Q: A phenylalanine on a strand of BolA, a DNA-binding transcriptional regulator from Acidithiobacillaceae, sits among glutamates at the site this nanobody faces.

The target sequence is: MNQQVLEQLIEDALHPEFLEIKDRSKAHSSHEQSDGGGHYELRIVCHQFEGMAPLARHRLVNAATESVREKIHALAVKAYTPDEFAALNKPRTQRPTISLNTQ

The starting nanobody is: QLQLVESGGGLVQAGGSLRLSCTASGSTTYEGWFRQGPGKEREFVASIRVSSGRTYYADSVKGRFTISRDNAKNTLYLQMNSLKSEDTAVYYCAALESDPELSGIIHWGKGTRVTVSS

A model of the two together, with the target as the first chain:
Amino acid sequence: MNQQVLEQLIEDALHPEFLEIKDRSKAHSSHEQSDGGGHYELRIVCHQFEGMAPLARHRLVNAATESVREKIHALAVKAYTPDEFAALNKPRTQRPTISLNTQ
Amino acid sequence: QLQLVESGGGLVQAGGSLRLSCTASGSTTYEGWFRQGPGKEREFVASIRVSSGRTYYADSVKGRFTISRDNAKNTLYLQMNSLKSEDTAVYYCAALESDPELSGIIHWGKGTRVTVSS
Repeated sequence: MNQQVLEQLIEDALHPEFLEIKDRSKAHSSHEQSDGGGHYELRIVCHQFEGMAPLARHRLVNAATESVREKIHALAVKAYTPDEFAALNKPRTQRPTISLNTQ
Repeated sequence: QLQLVESGGGLVQAGGSLRLSCTASGSTTYEGWFRQGPGKEREFVASIRVSSGRTYYADSVKGRFTISRDNAKNTLYLQMNSLKSEDTAVYYCAALESDPELSGIIHWGKGTRVTVSS
């Protein structure tokens, strides 16, 4: 399945303010893989998620992608409202520092 | 690393207009504007999907603000018309970059202040 199809289904159903999809299928297809199913990681920002618990947000994403469900082996989802996304103001962090604050 | 440089903030009278700019140093997939007013949390204003040009707006700015992009200059714009005192805020540019090794990182500008006087 083409990642662009997955992206378009989500765009049409949910109208996300931000959407990132990673195709991880090659990383998960080391054995003979008879079905060709896809592995996707999804980060989605959508105002429609306001007031929804994580399970309800996941159900909306699953509904948006139902027509291609047989072609998706795994879908890992991180779902945010725009305001939750705005609160993500942390730069990418290194492991805890060993900084010497005397110098 | 992706750099975002904002400009265009200032003092403007209610009913006036201002245009904000944000220049990115690299390729992005989504870009947007957020703002933080006095004593408030940072909130979404508008975003654009770079590949399609599709735009999204917070309800509070629909019909007054227009997000757009000059792809040749790698520059994001926010045209703000019919400004109100509640639009007073520090405005931040934000972007998701295209590089798959850097995926999952949100890049933020330093912010540009907009003050709307009555």

How do they meet?

A: The binder's Tyr30, Phe34, Phe44 and Leu96 surround that residue, target Phe18, while binder Arg49 and Arg54 reach an acidic helix. All structures here, and the binding outcomes judged from them, are computed rather than measured. Numbering is sequential along each chain, not by an antibody scheme.

Q: Binder Gly32 only grazes target Phe18. What does G32R do?

A: Predicted affinity decreases sharply from the start, and no reliable pose emerges. There is probably too little room beside Phe18 for a long, charged side chain.

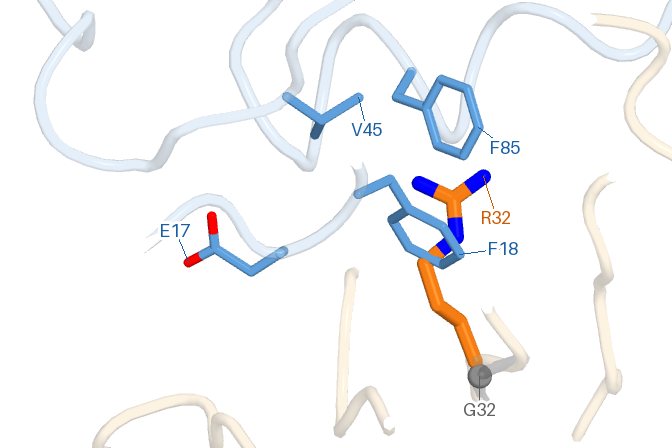
G32R is laid onto the earlier pose near target Phe18 and Phe85, with the old residue gray, the new one orange and target residues blue. The close-ups each come from a single predicted structure, whose polar contacts are dashed; the description keeps to bonds found in a majority of the models.

Q: Binder Ile106 rests against Phe85 and Leu88 on a target helix. How does I106N fare?

A: It scores above the start and becomes the running best. Asn106 keeps the Phe85 contact and leaves Leu88. A polar side chain may suit this spot, though these contacts alone don't explain the gain.

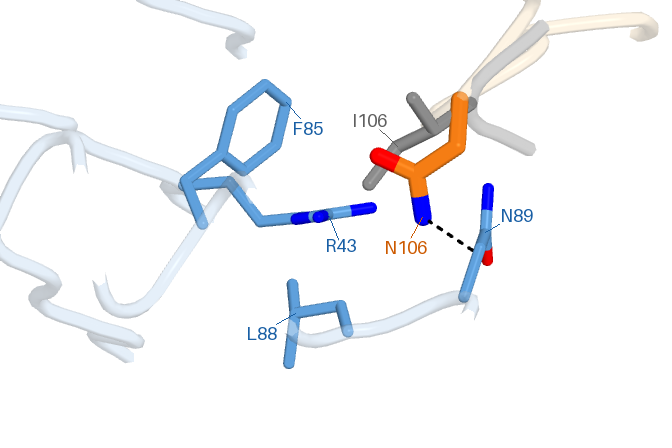
I106N is shown with target Arg43, Phe85, Leu88 and Asn89.

Q: Binder Tyr30 hydrogen-bonds to target Glu11 and lies against Glu17, Phe18 and Leu19. What about Y30H?

A: Predicted binding is greatly reduced. His30 still touches Phe18 and Leu19 and bonds to the Leu19 backbone, but loses Glu11 and Glu17. Binder Ser47 also loses its bond to the target's Glu17 backbone, and binder Tyr56 leaves target Pro16. The shorter side chain apparently cannot span helix and strand.

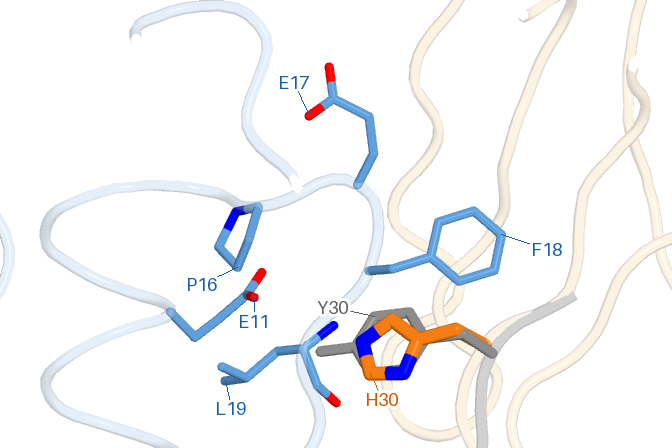
Y30H appears beside target Glu11, Glu17, Phe18 and Leu19.

Q: Besides making that backbone bond, binder Ser47 touches target Glu17 and Phe18. What happens with S47L?

A: The design scores far below the running best and has no dependable pose. Leucine lacks the bonding hydroxyl and probably crowds a close approach to the target.

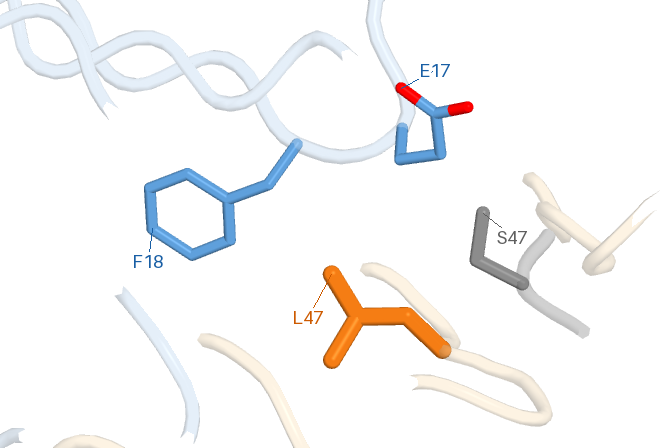
S47L is shown with target Glu17 and Phe18.

Q: In the running best, binder Ser103 just brushes target Lys22. What does S103Y bring?

A: Predicted affinity increases, so this change is carried forward with I106N. Tyr103 lies across target Glu20, Ile21, Lys22, Glu41, Leu42 and Arg43, hydrogen-bonding to the backbone of the last two. Nearby, binder Glu101 gains a salt bridge to target Lys22, and the backbones of binder Pro100 and Gly104 bond to target Lys22 and Glu20, respectively. The ring likely covers strand surface beyond serine's reach and steadies the surrounding loop.

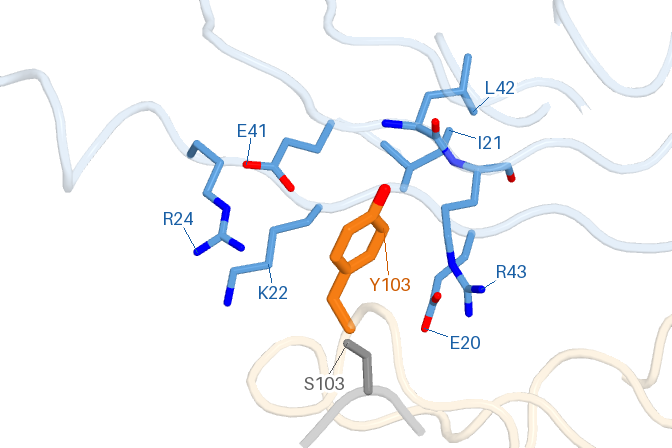
S103Y is shown against target Glu20 to Lys22 and Glu41 to Arg43.

Q: Binder Gly104 now holds target Glu20 through its backbone. How does G104N compare?

A: It is predicted to impair binding severely. Asn104 instead touches target Arg43 and makes a backbone bond to it. Binder Pro100 and Glu101 lose their links to target Lys22, and binder Tyr103 loses target Glu20. Adding a side chain seems to displace the loop.

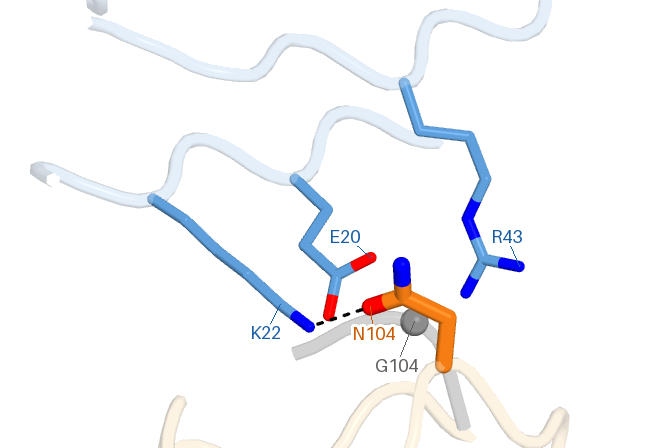
G104N appears with target Glu20, Lys22 and Arg43.

Q: Back at binder Tyr30, between target Glu11 and the Phe18 strand, what does Y30V do?

A: Predicted affinity decreases steeply, and the binder's placement is uncertain. Valine is hydrophobic, but presumably too short to replace the ring, and its side chain cannot bond to Glu11.

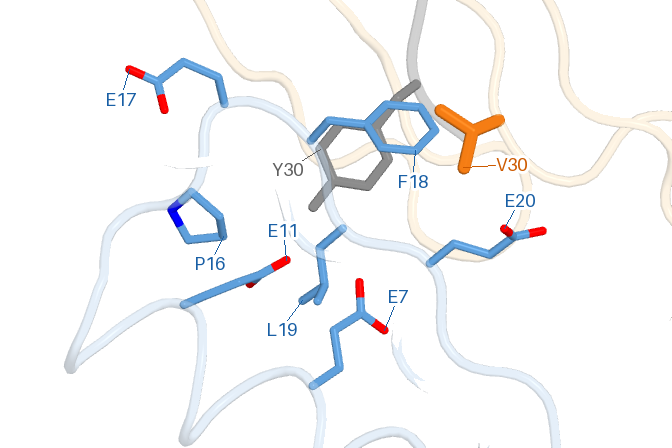
Y30V is shown near target Glu11, Phe18 and Leu19.

Q: And E101D, where binder Glu101 pairs with target Lys22?

A: Predicted binding is essentially unchanged, and the running best keeps Glu101. Asp101 forms the same salt bridge, so either length appears acceptable.

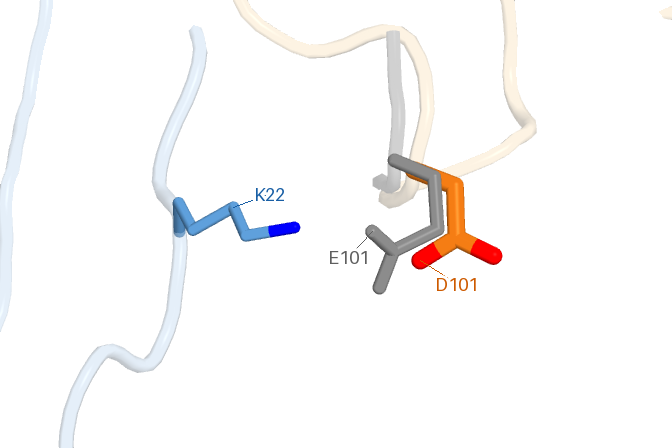
E101D is shown beside target Lys22.

Q: Y30F removes the hydroxyl that binder Tyr30 offers target Glu11, leaving the ring that meets the strand. What follows?

A: The design scores far below the running best, with no trustworthy pose. Since only the hydroxyl differs, its bond to Glu11 is likely an important anchor.

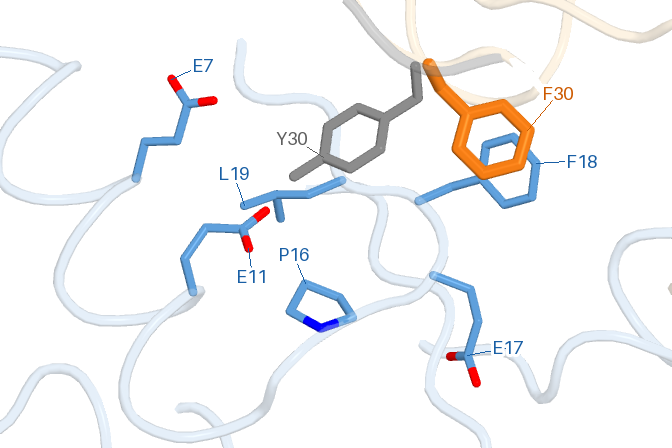
Y30F is laid onto the earlier pose near target Glu11, Glu17, Phe18 and Leu19.

Q: Binder Arg49 forms salt bridges with target Glu7 and Glu11. What is the effect of R49D?

A: Predicted binding is much reduced, and the complex has no settled arrangement. Aspartate would bring a negative charge to an acidic patch, probably replacing attraction with repulsion.

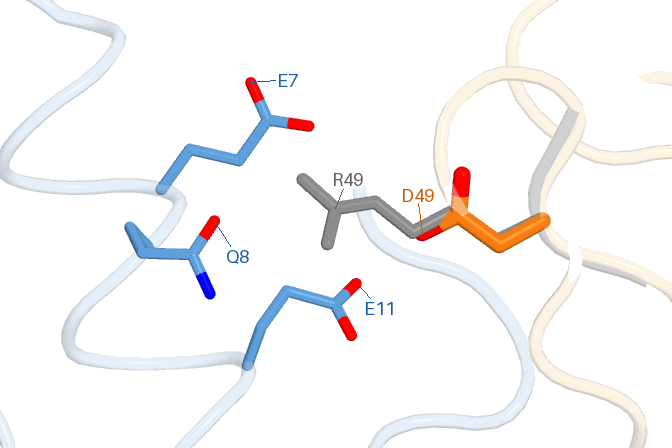
R49D is laid onto the earlier pose beside target Glu7, Gln8 and Glu11.

Q: In the running best, binder Asn106 hydrogen-bonds to target Arg43 and touches Phe85 and Asn89. How about N106L?

A: Predicted affinity decreases markedly. Leu106 keeps only Phe85. Binder Tyr56 gains a bond to the target's Pro16 backbone, but binder Ser47 no longer rests on target Glu17, and binder Glu101 loses its salt bridge. With isoleucine also scoring below asparagine, the amide's ability to hydrogen-bond plausibly matters more here than hydrophobic bulk.

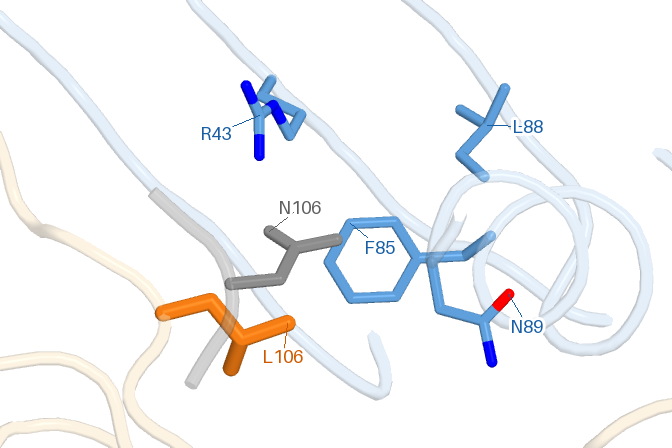
N106L appears with target Arg43, Phe85 and Asn89.

Q: R49S puts a neutral residue where binder Arg49 pairs with target Glu7 and Glu11. How does it score?

A: Far below the running best, and without a reliable pose. Serine brings no repelling charge, which suggests that losing arginine's reach and positive charge is costly in itself.

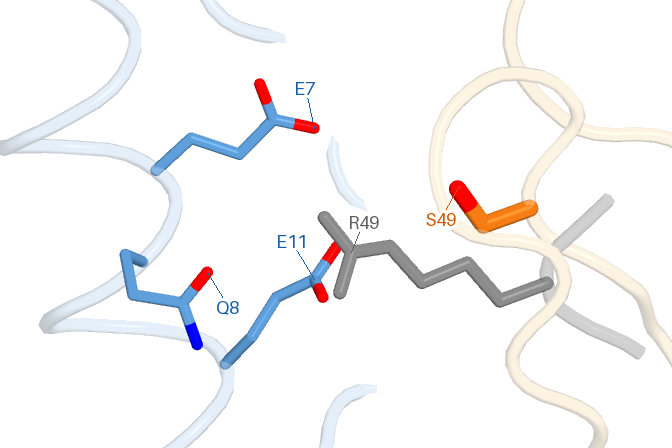
R49S is shown with target Glu7, Gln8 and Glu11.

Q: Binder Tyr103 covers the target strands bearing Lys22 and Arg43. What does Y103D do?

A: This change is predicted to impair binding heavily. Asp103 forms salt bridges with target Lys22 and Arg24, but the ring's packing and bonds to the target backbone vanish. Binder Glu101 loses its salt bridge, while binder Tyr56 gains a bond to target Glu11. Charge pairing seems a poor substitute for broad coverage.

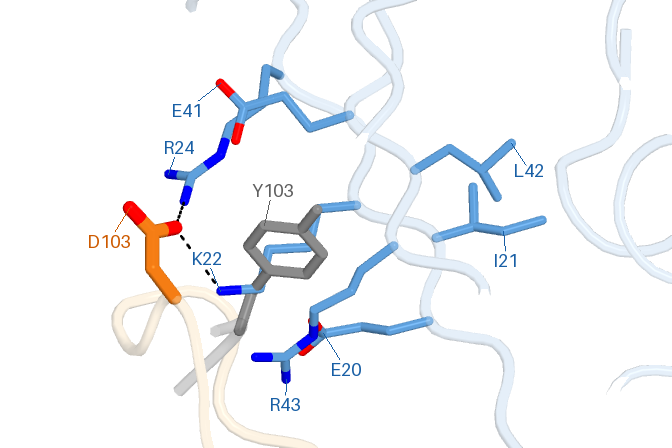
Y103D is shown near target Lys22, Arg24, Leu42 and Arg43.

Q: What about G104D, at the binder glycine whose backbone bonds to target Glu20?

A: Predicted binding is strongly reduced. Asp104 keeps that bond and adds a salt bridge to target Lys78, and binder Tyr56 and Ile105 gain hydrogen bonds. However, binder Ser47 stops resting on target Glu17, and binder Pro100 and Glu101 lose their links to target Lys22, as with G104N. Glycine may permit a loop shape that neither replacement holds.

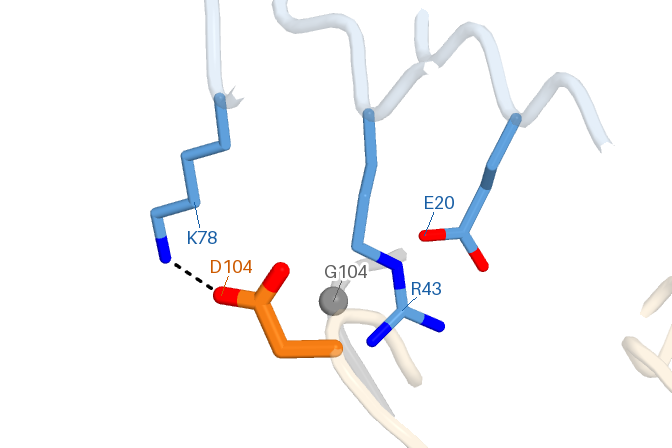
G104D appears with target Glu20, Arg43 and Lys78.

Q: Y30T offers a hydroxyl on a shorter side chain, where binder Tyr30 meets target Glu11 and Glu17 to Leu19. What results?

A: Predicted affinity decreases greatly. Thr30 touches Phe18 and bonds to the Leu19 backbone, missing Glu11. Binder Arg49 shifts from target Glu7 toward Pro16 and Leu19, and binder Ser51 bonds to Glu7. The hydroxyl apparently needs the ring to carry it far enough.

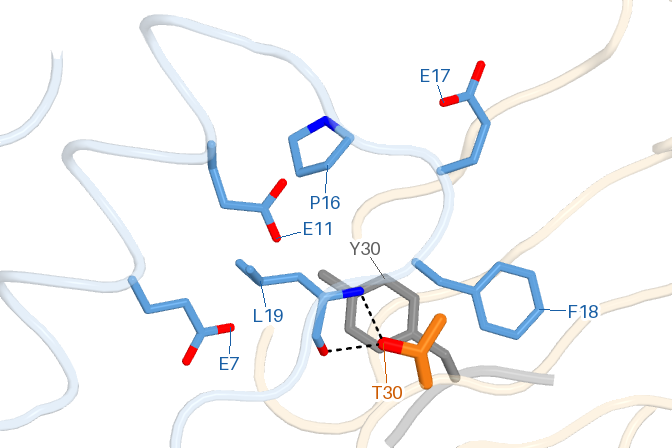
Y30T is shown with target Glu7, Glu11, Phe18 and Leu19.

Q: Binder Glu97 makes only glancing contact with target Glu20. How does E97S fare?

A: It scores above the running best and takes its place. Ser97 also hardly meets Glu20, but binder Leu96 now rests against that residue, while binder Glu101 loses its salt bridge. Removing a negative charge near Glu20 may ease repulsion.

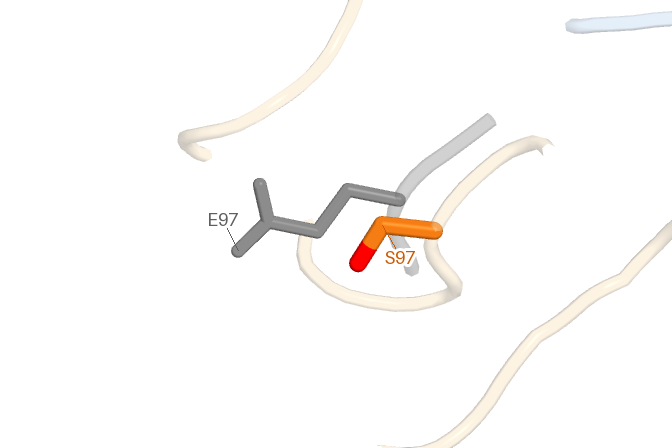
E97S is shown with no target residue close enough to be drawn.

Q: Which design is best overall?

A: The one carrying E97S+S103Y+I106N, which scores far above the start and has a confidently predicted interface.

Its sequence is: QLQLVESGGGLVQAGGSLRLSCTASGSTTYEGWFRQGPGKEREFVASIRVSSGRTYYADSVKGRFTISRDNAKNTLYLQMNSLKSEDTAVYYCAALSSDPELYGINHWGKGTRVTVSS

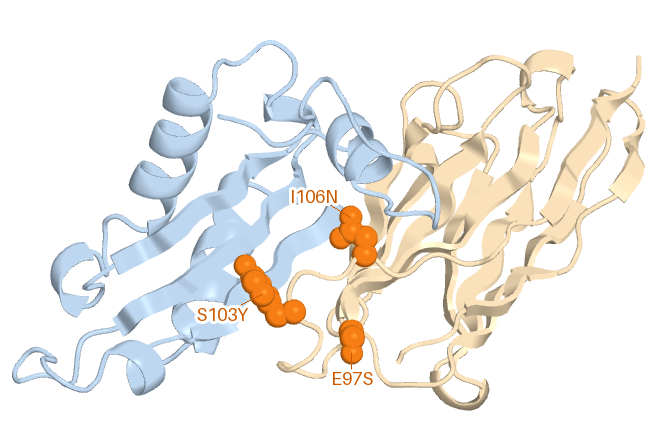
The whole final complex shows the target in pale blue and the binder in pale orange, with side chains that differ from the start as orange spheres.

Q: What does this target want from a binder?

A: The predictions favor aromatic and hydrophobic side chains around target Phe18, with the binder's small Gly32 and Ser47 leaving room. They favor binder Tyr30, with both ring and hydroxyl, to reach target Glu11, and binder Arg49 opposite target Glu7 and Glu11. In the binder's long loop, they favor Tyr103 across the target strands, Gly104 beside it, polar Asn106 near target Arg43 and Phe85, and neutral Ser97 near target Glu20. The salt bridge from binder position 101 appears dispensable.

On the binder, they disfavor bulk at 32 or 47, a side chain at 104, loss of the positive charge at 49, a purely hydrophobic residue at 106, and new salt bridges that come at the expense of the loop's existing fit.